Substitutions in a minibinder against Neurospora crassa sorting nexin-3

A phenylalanine on a surface loop is the most distinctive residue of this site on sorting nexin-3 from Neurospora crassa. An 81-residue helical minibinder surrounds its ring and reaches the charged residues nearby. All structures and outcomes here are computed, with no binding measurements behind them.

Target sequence: MQSLPDTRQQSFDEIYGPPENFLEIEVRNPRTHGIGRHMYTDYEIVCRTNIPAFKLRQSTVRRRYSDFEYFRDILERESARVTIPPLPGKVFTNRFSDDVIEGRRAGLEKFLKIVVGHPLLQTGSKVLAAFVQDPNWDRNAW

Starting binder: SKLLEKQVYDIVQESGGFEELADRLIDFILENKLSSKQFKKMLKVTIENADHFSEDDREVFRQLLKDPEKSLSQVYKEYNQ

Modelled complex:
């Protein structure tokens, strides 16, 4: 079947026009590093996209929660007219429990999907693509 | 003591976000093996000097202050292994 055609509304514009924008963001694979005082958890950010604001069609980087804090602060400074959502899971104890780690994973994913998908941030933010795709991102350079 | 207060004040003023503050305070607790009394003082100094942090950030510390012995025990248990 084709062809015929599923819909005829797959017009020449759909076939010959630019592909539809897509943006897929995932926060996954939490990993806790170090021992004792040096323990920390980071997360894998996977991004697949054809949106021009992002240099790579597919990317994977790892970020820890404090990297998201710096990123959020930078994003607010860049984008005075966009309300940036809060980060999840500000905790002092039990920071390496499965519940905290998974709650942060899900909340950071929700946070990223909102900000990365925001058209005004895509066009107005310099930090957005760097945070999501640059393995050499330096939070102190911004 | 007054030295503890100064060290905690410096940590609070130098930290750029909640997670960094928490990391540095935990490191301070573990390095100096704070007693429950000292931990309680650390929490009070932190709350009193964290105006540049959000109300949600300060509230985390207020919750710890409700049972500082339990909270400190949890820190030692989680990091001492």
């Amino acid at each position: 079947m084709q062809s015929l055609p599923d819909t005829r509304q797959q017009s020449f514009d759909e076939i010959y026009g630019p592909p539809e924008n897509f943006l897929e963001i995932e926060v996954r694979n939490p990993r806790t590093h170090g021992i004792g005082r040096h323990m920390y958890t980071d997360y894998e950010i996977v991004c697949r996209t054809n949106i021009p604001a992002f240099k790579l069609r597919q990317s994977t980087v790892r970020r820890r929660y404090s990297d998201f804090e710096y990123f959020r602060d930078i994003l607010e400074r860049e984008s005075a007219r966009v309300t940036i959502p809060p980060l999840p899971g500000k905790v002092f104890t039990n920071r390496f429990s499965d519940d905290v780690i998974e709650g942060r994973r899900a909340g950071l994913e929700k946070f990223l999907k909102i900000v990365v998908g925001h058209p005004l941030l895509q066009t107005g933010s310099k930090v957005l693509a760097a945070f999501v795709q640059d393995p050499n991102w330096d939070r102190n350079a911004w | 003591s007054k030295l503890l207060e100064k060290q905690v004040y410096d940590i609070v003023q130098e930290s750029g976000g909640f997670e960094e503050l928490a990391d540095r305070l935990i490191d301070f607790i573990l390095e100096n093996k704070l007693s429950s009394k000292q931990f309680k003082k650390m929490l009070k100094v932190t709350i009193e000097n964290a105006d540049h942090f959000s109300e949600d950030d300060r509230e985390v510390f207020r919750q710890l202050l409700k049972d500082p012995e339990k909270s400190l025990s949890q820190v030692y248990k989680e990091y001492n292994q």

At the start, target Phe92 sits among binder Ala22, Leu25, Ile26, Ile29, Phe61, Leu64 and Val75. Acidic binder residues pair with basic target residues around it: Glu19 with Arg95 and Arg104, Asp23 with Arg64 and Arg95, Asp27 and Glu31 with Arg37, and Asp57 with Lys90. Binder Glu78 hydrogen-bonds to the target backbone from Asn94 to Phe96. Every substitution is in the binder and is made on the best design so far.

Design 1. Asp27 to Gln and Leu30 to Tyr in helix 2, with Val60 to Gln and Ser71 to His, score far below the starting design. Gln27 gives up the salt bridge to target Arg37, as does binder Glu31, although Tyr30 still lies against that arginine. Gln60 only grazes target Lys90, and position 71 stays marginal. Lost charge pairing and looser packing may both contribute. The substitutions are dropped.

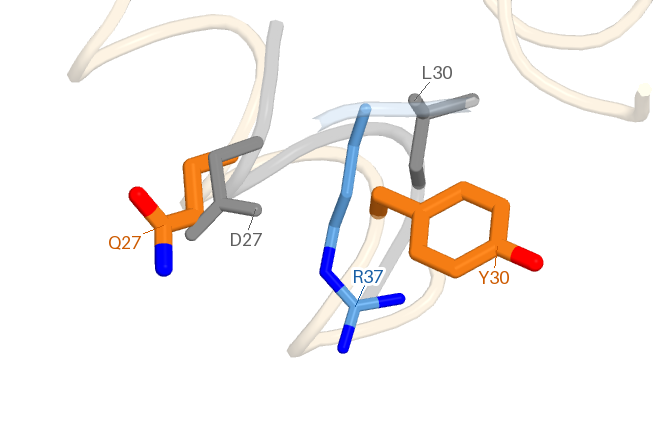
Leu30 to Tyr and Asp27 to Gln beside target Arg37, with old side chains gray, new ones orange and target residues blue. The close-ups each come from a single predicted structure, whose polar contacts are dashed; the description keeps to bonds found in a majority of the models.

Design 2. Ser35 to Asp, Ser36 to Ala, Lys41 to Glu and Gln74 to Lys are together predicted to be harmless, with no gain. The first three positions make no lasting contact with the target. In helix 5, Lys74 rests on target Thr93 as the glutamine does, which may explain the tolerance. The starting design stays.

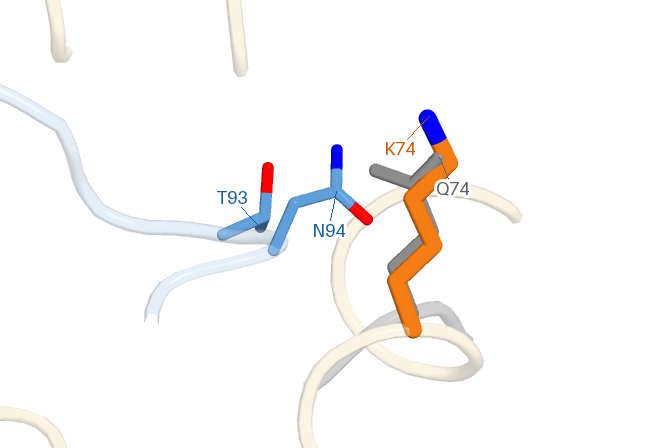
Gln74 to Lys near target Thr93 and Asn94.

Design 3. Phe18 to Tyr, Asp27 to Tyr, Asp57 to Gln and Glu78 to Trp are strongly disfavored by the calculation. The salt bridges from positions 27 and 57 to target Arg37 and Lys90 disappear. Trp78 lies along the target loop but lacks the glutamate's backbone hydrogen bonds. Tyr18 adds a hydrogen bond to the backbone of target Val91, apparently too little to offset the removal of three carboxylates. None is kept.

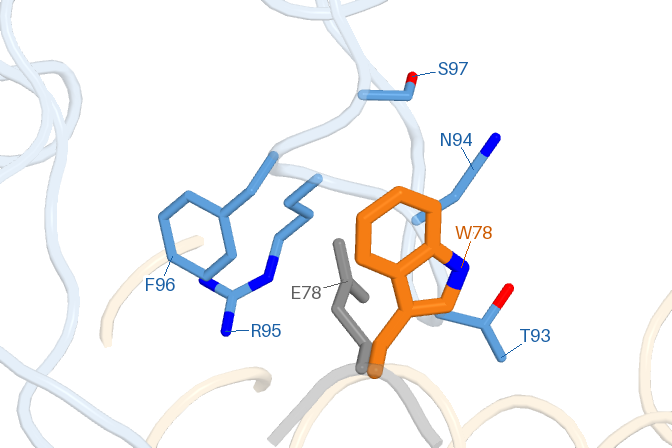
Glu78 to Trp with the target loop from Thr93 to Ser97.

Design 4. Ile29 to Tyr, alone in helix 2, is predicted to be harmful and is set aside. The isoleucine touches target Phe92, whereas the tyrosine has no stable target contact. Binder Phe39 now meets the ring, suggesting that the larger, more polar side chain fits poorly and rearranges the pocket.

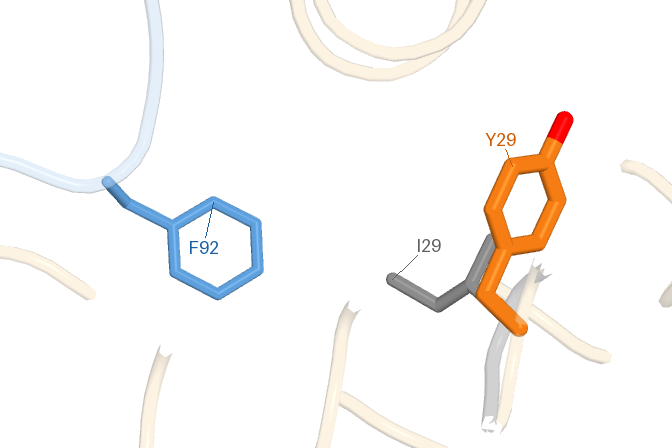
Ile29 to Tyr beside target Phe92.

Design 5. With Asp23 to Tyr, Leu25 to Trp, Asp27 to Val and Glu78 to Tyr, the design is far less likely to bind, by the model. It cannot be placed reliably, so its new contacts are unknown. The original residues pair with three target arginines, line the pocket for target Phe92 and hold the loop backbone. Disturbing all of these is plausibly too much, and the set is discarded.

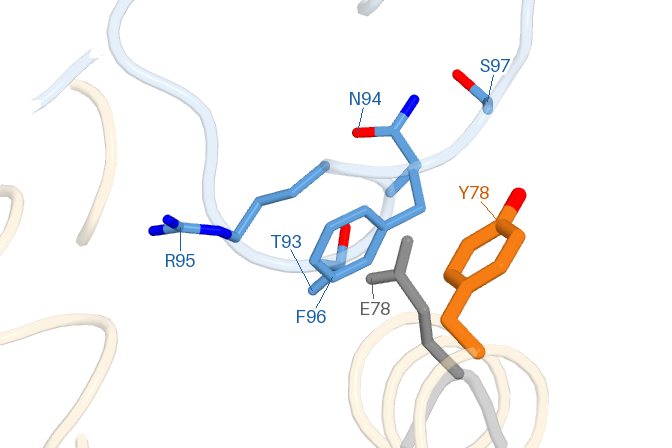
Glu78 to Tyr with target Thr93 through Ser97.

Design 6. Leu30 to Glu is predicted to be tolerated, without benefit. The leucine leans on target Arg37, but the glutamate hardly reaches it, and binder Asp27 loses its salt bridge there. Neither contact therefore seems essential at this edge. Leu30 stays.

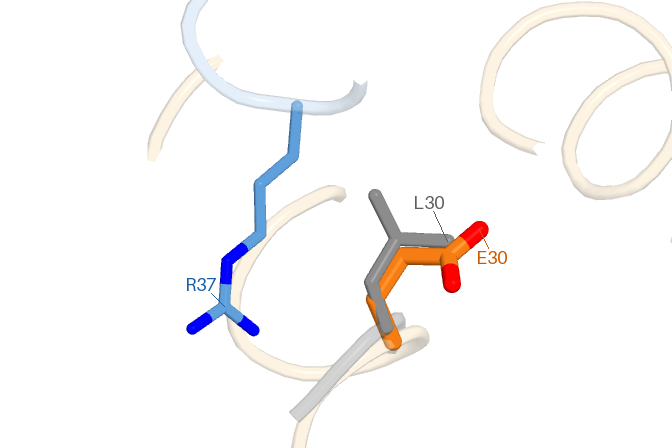
Leu30 to Glu near target Arg37.

Design 7. Gly16 to Asn, in the loop before helix 2, scores slightly above the starting design. Glycine only brushes target Tyr70 and Asp73, while asparagine settles against Tyr70. A side chain that covers some of this aromatic surface probably accounts for the small gain. This becomes the best design so far.

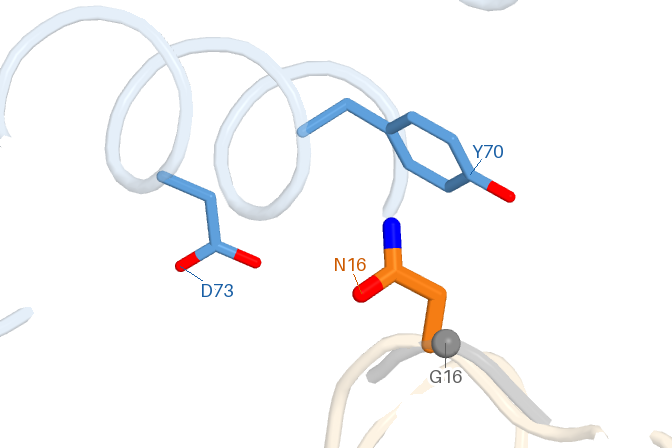
Gly16 to Asn with target Tyr70 and Asp73.

Design 8. Ala22 to Ser, Lys33 to Arg, Lys41 to Glu and Gln74 to Ile score about level with the best design so far. Ser22 stays against target Phe92 and adds a hydrogen bond to target Arg95. Ile74 keeps the contact with target Thr93, and positions 33 and 41 remain off the interface. Binder Tyr79 loses its own bond to Arg95 and Asn16 leaves target Tyr70, so gains and losses may cancel. Nothing is carried forward.

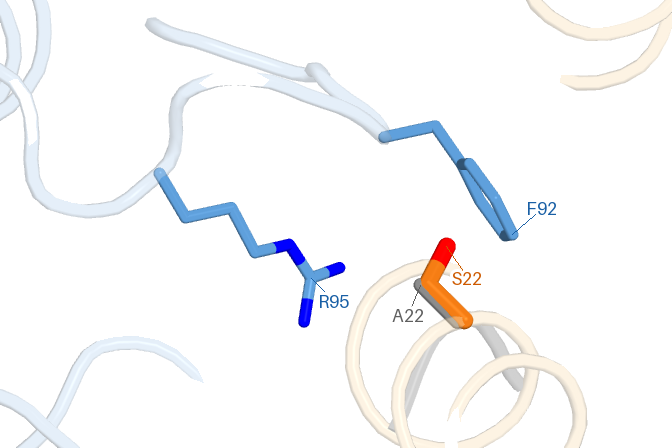
Ala22 to Ser beside target Phe92 and Arg95.

Design 9. Glu19 to Tyr, Ile26 to Asn, Asp57 to Gln and Glu78 to Asn are predicted to be severely damaging and are not kept. No dependable complex emerges. Tyrosine cannot replace the charge that Glu19 offers target Arg95 and Arg104, and Asn26 puts a polar group where isoleucine meets target Phe92. Either could matter, as could the carboxylates lost at 57 and 78.

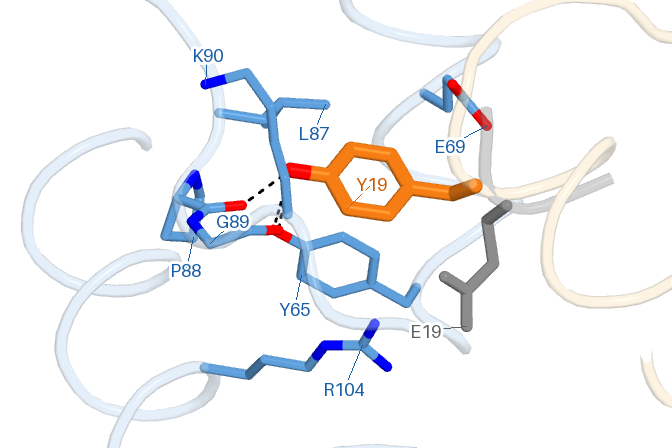
Glu19 to Tyr among target residues including Tyr65, Glu69, Lys90 and Arg104.

Design 10. Gln74 to Lys, now alone, is neutral in the calculation. Both side chains lie against target Thr93, as does isoleucine in design 8, so this contact appears to need no particular charge or hydrogen-bonding group. Design 7 remains the best so far.

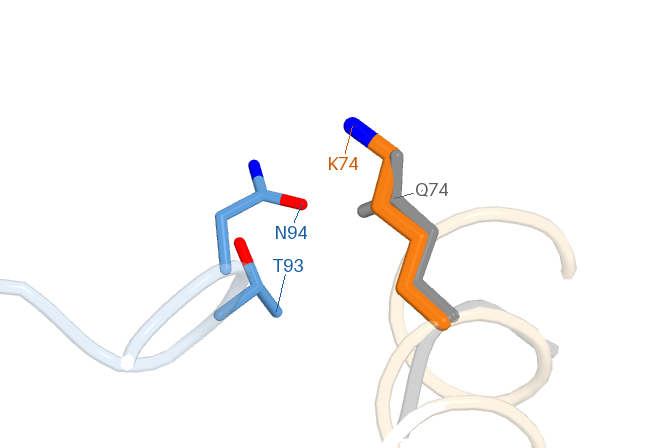
Gln74 to Lys beside target Thr93 and Asn94.

Design 11. Gly17 to Thr, Ala22 to Ser, Gln74 to Lys and Asn80 to Tyr are predicted to be advantageous, and all four are carried forward. Where glycine scarcely meets target Glu69, Thr17 hydrogen-bonds to it and nestles against both it and target Tyr70. Ser22 again bonds to target Arg95, Lys74 stays on target Thr93, and Tyr80 makes no lasting contact. Since Ser22 and Lys74 also occur in neutral designs, Thr17 is a plausible contributor, but no design isolates it.

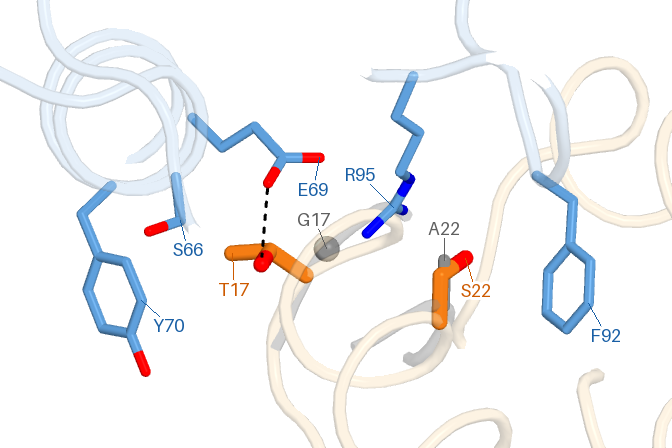
Gly17 to Thr and Ala22 to Ser with target Ser66, Glu69, Tyr70, Phe92 and Arg95.

Design 12. Phe18 to Ser, Leu30 to Glu, Val75 to Ile and Tyr79 to Phe score far below the best design so far. Ser18 hydrogen-bonds to target Glu69 but lacks the ring that covers target Lys90 and Val91. Phe79 loses the tyrosine's contacts with target Gly36 and Phe96, and the binder shifts. Ile75 still meets target Phe92, and Glu30 pairs with target Arg37. Lost aromatic packing is a likely cause, and the set is dropped.

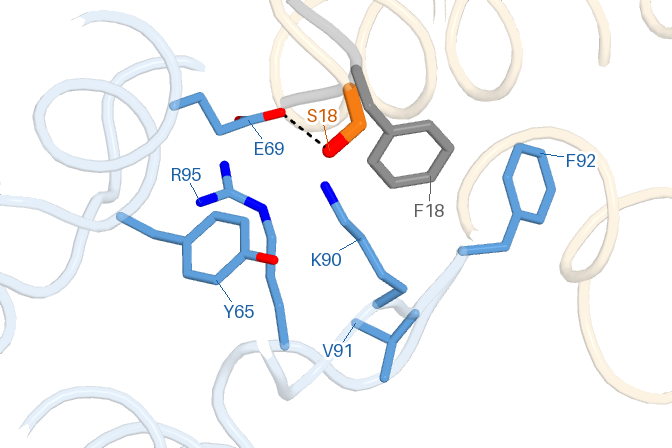
Phe18 to Ser with target residues including Glu69, Lys90, Val91 and Phe92.

Design 13. Lys41 to Glu, Gln63 to Glu, Ser71 to Asn and Gln81 to Asn are slightly favored by the calculation and are all kept. Position 71 only skims target Thr93 before and after, the others stay off the interface, and binder Ser22 loses its bond to target Arg95. The contacts do not explain the gain.

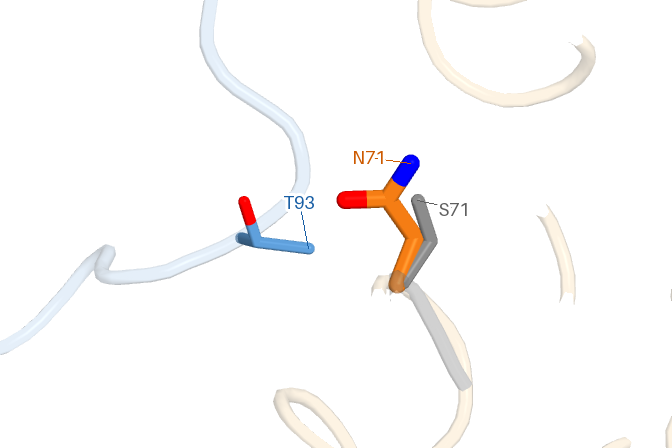
Ser71 to Asn near target Thr93.

Design 14. Thr17 to Asn, Phe18 to Asp, Glu31 to Gln and Glu78 to Asn make binding much less likely, by the model, which finds no trustworthy placement. Asp18 would replace a ring with a negative charge near target Glu69. The amides at 31 and 78 remove carboxylates that engage target Arg37 and the loop backbone. These possible causes cannot be separated, and design 13 stands.

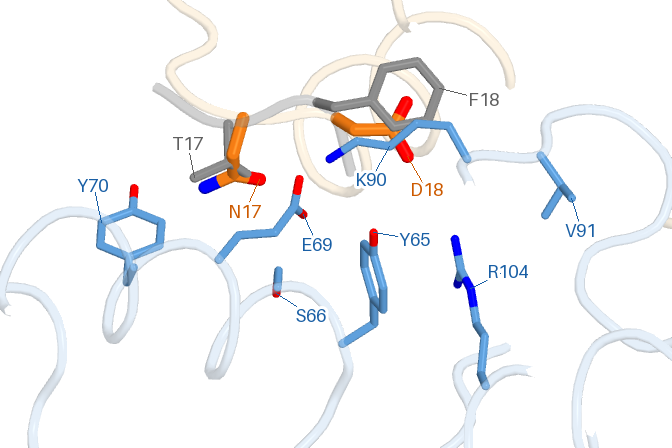
Phe18 to Asp and Thr17 to Asn with target residues including Glu69, Tyr70, Lys90 and Val91.

Design 15. Thr17 to Asn, Glu20 to Tyr, Asp57 to Glu and Leu64 to Phe are predicted to be very harmful. Positions 17 and 20 lose their hydrogen bonds to target Glu69 and Tyr70, respectively. The longer Glu57 still pairs with target Lys90 but approaches the like charge of Glu69. Phe64 touches target Phe92 and Thr93, while binder Ile29 leaves Phe92. Repulsion and crowding may add to the lost bonds. None is retained.

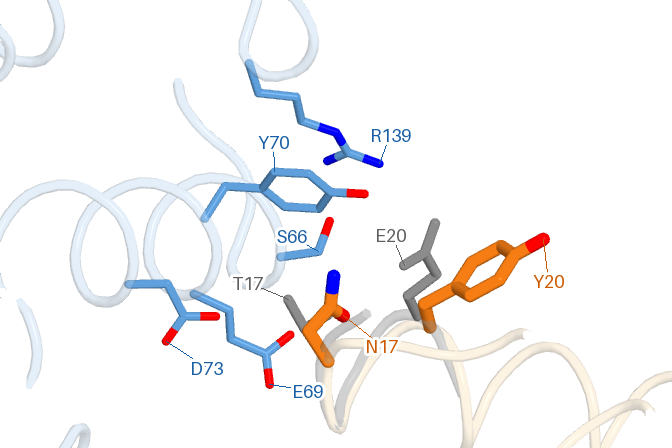
Thr17 to Asn and Glu20 to Tyr with target Ser66, Glu69, Tyr70, Asp73 and Arg139.

Design 16. Thr17 to Gly, Glu19 to Trp, Asp27 to Trp and Val60 to Phe are heavily disfavored by the calculation and are discarded. The binder's position is too uncertain to assign contacts. Glycine removes the hydroxyl beside target Glu69, and bulky rings replace two arginine-paired acids and the valine against target Lys90. Both charge and shape complementarity probably suffer.

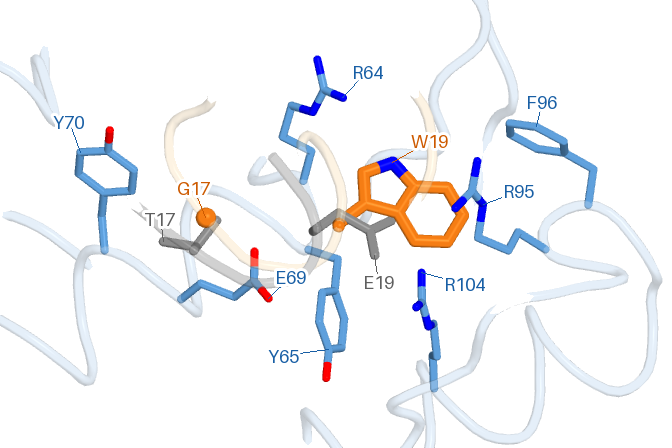
Glu19 to Trp and Thr17 to Gly with target residues including Glu69, Tyr70, Arg95 and Arg104.

Design 13 is the best overall, scoring far above the start with a confidently predicted interface. It carries Asn16 from design 7; Thr17, Ser22, Lys74 and Tyr80 from design 11; and its own Glu41, Glu63, Asn71 and Asn81.

Final binder: SKLLEKQVYDIVQESNTFEELSDRLIDFILENKLSSKQFKEMLKVTIENADHFSEDDREVFRELLKDPEKNLSKVYKEYYN

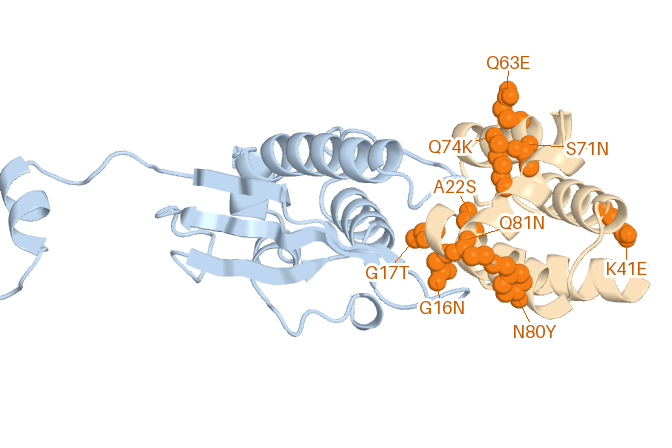
The final complex, with the target pale blue, the binder pale orange and side chains that differ from the start as orange spheres.

The predictions favor a binder that encloses target Phe92 with Leu25, Ile26, Ile29, Phe61, Leu64, Val75 and a small residue at 22. Around this pocket they favor acids at binder positions 19, 23, 27, 31 and 57 facing the target's arginines and lysine, Glu78 on the target loop backbone, and the rings of Phe18 and Tyr79. Small polar side chains at 16 and 17 extend the interface onto target Glu69 and Tyr70, while binder positions 30 and 74 tolerate some change.

The predictions disfavor tyrosine at 29. They also disfavor designs that trade several interface acids for neutral or bulky residues, or that remove the ring at 18, although those lessons rest on combined substitutions and the share of each position remains an inference.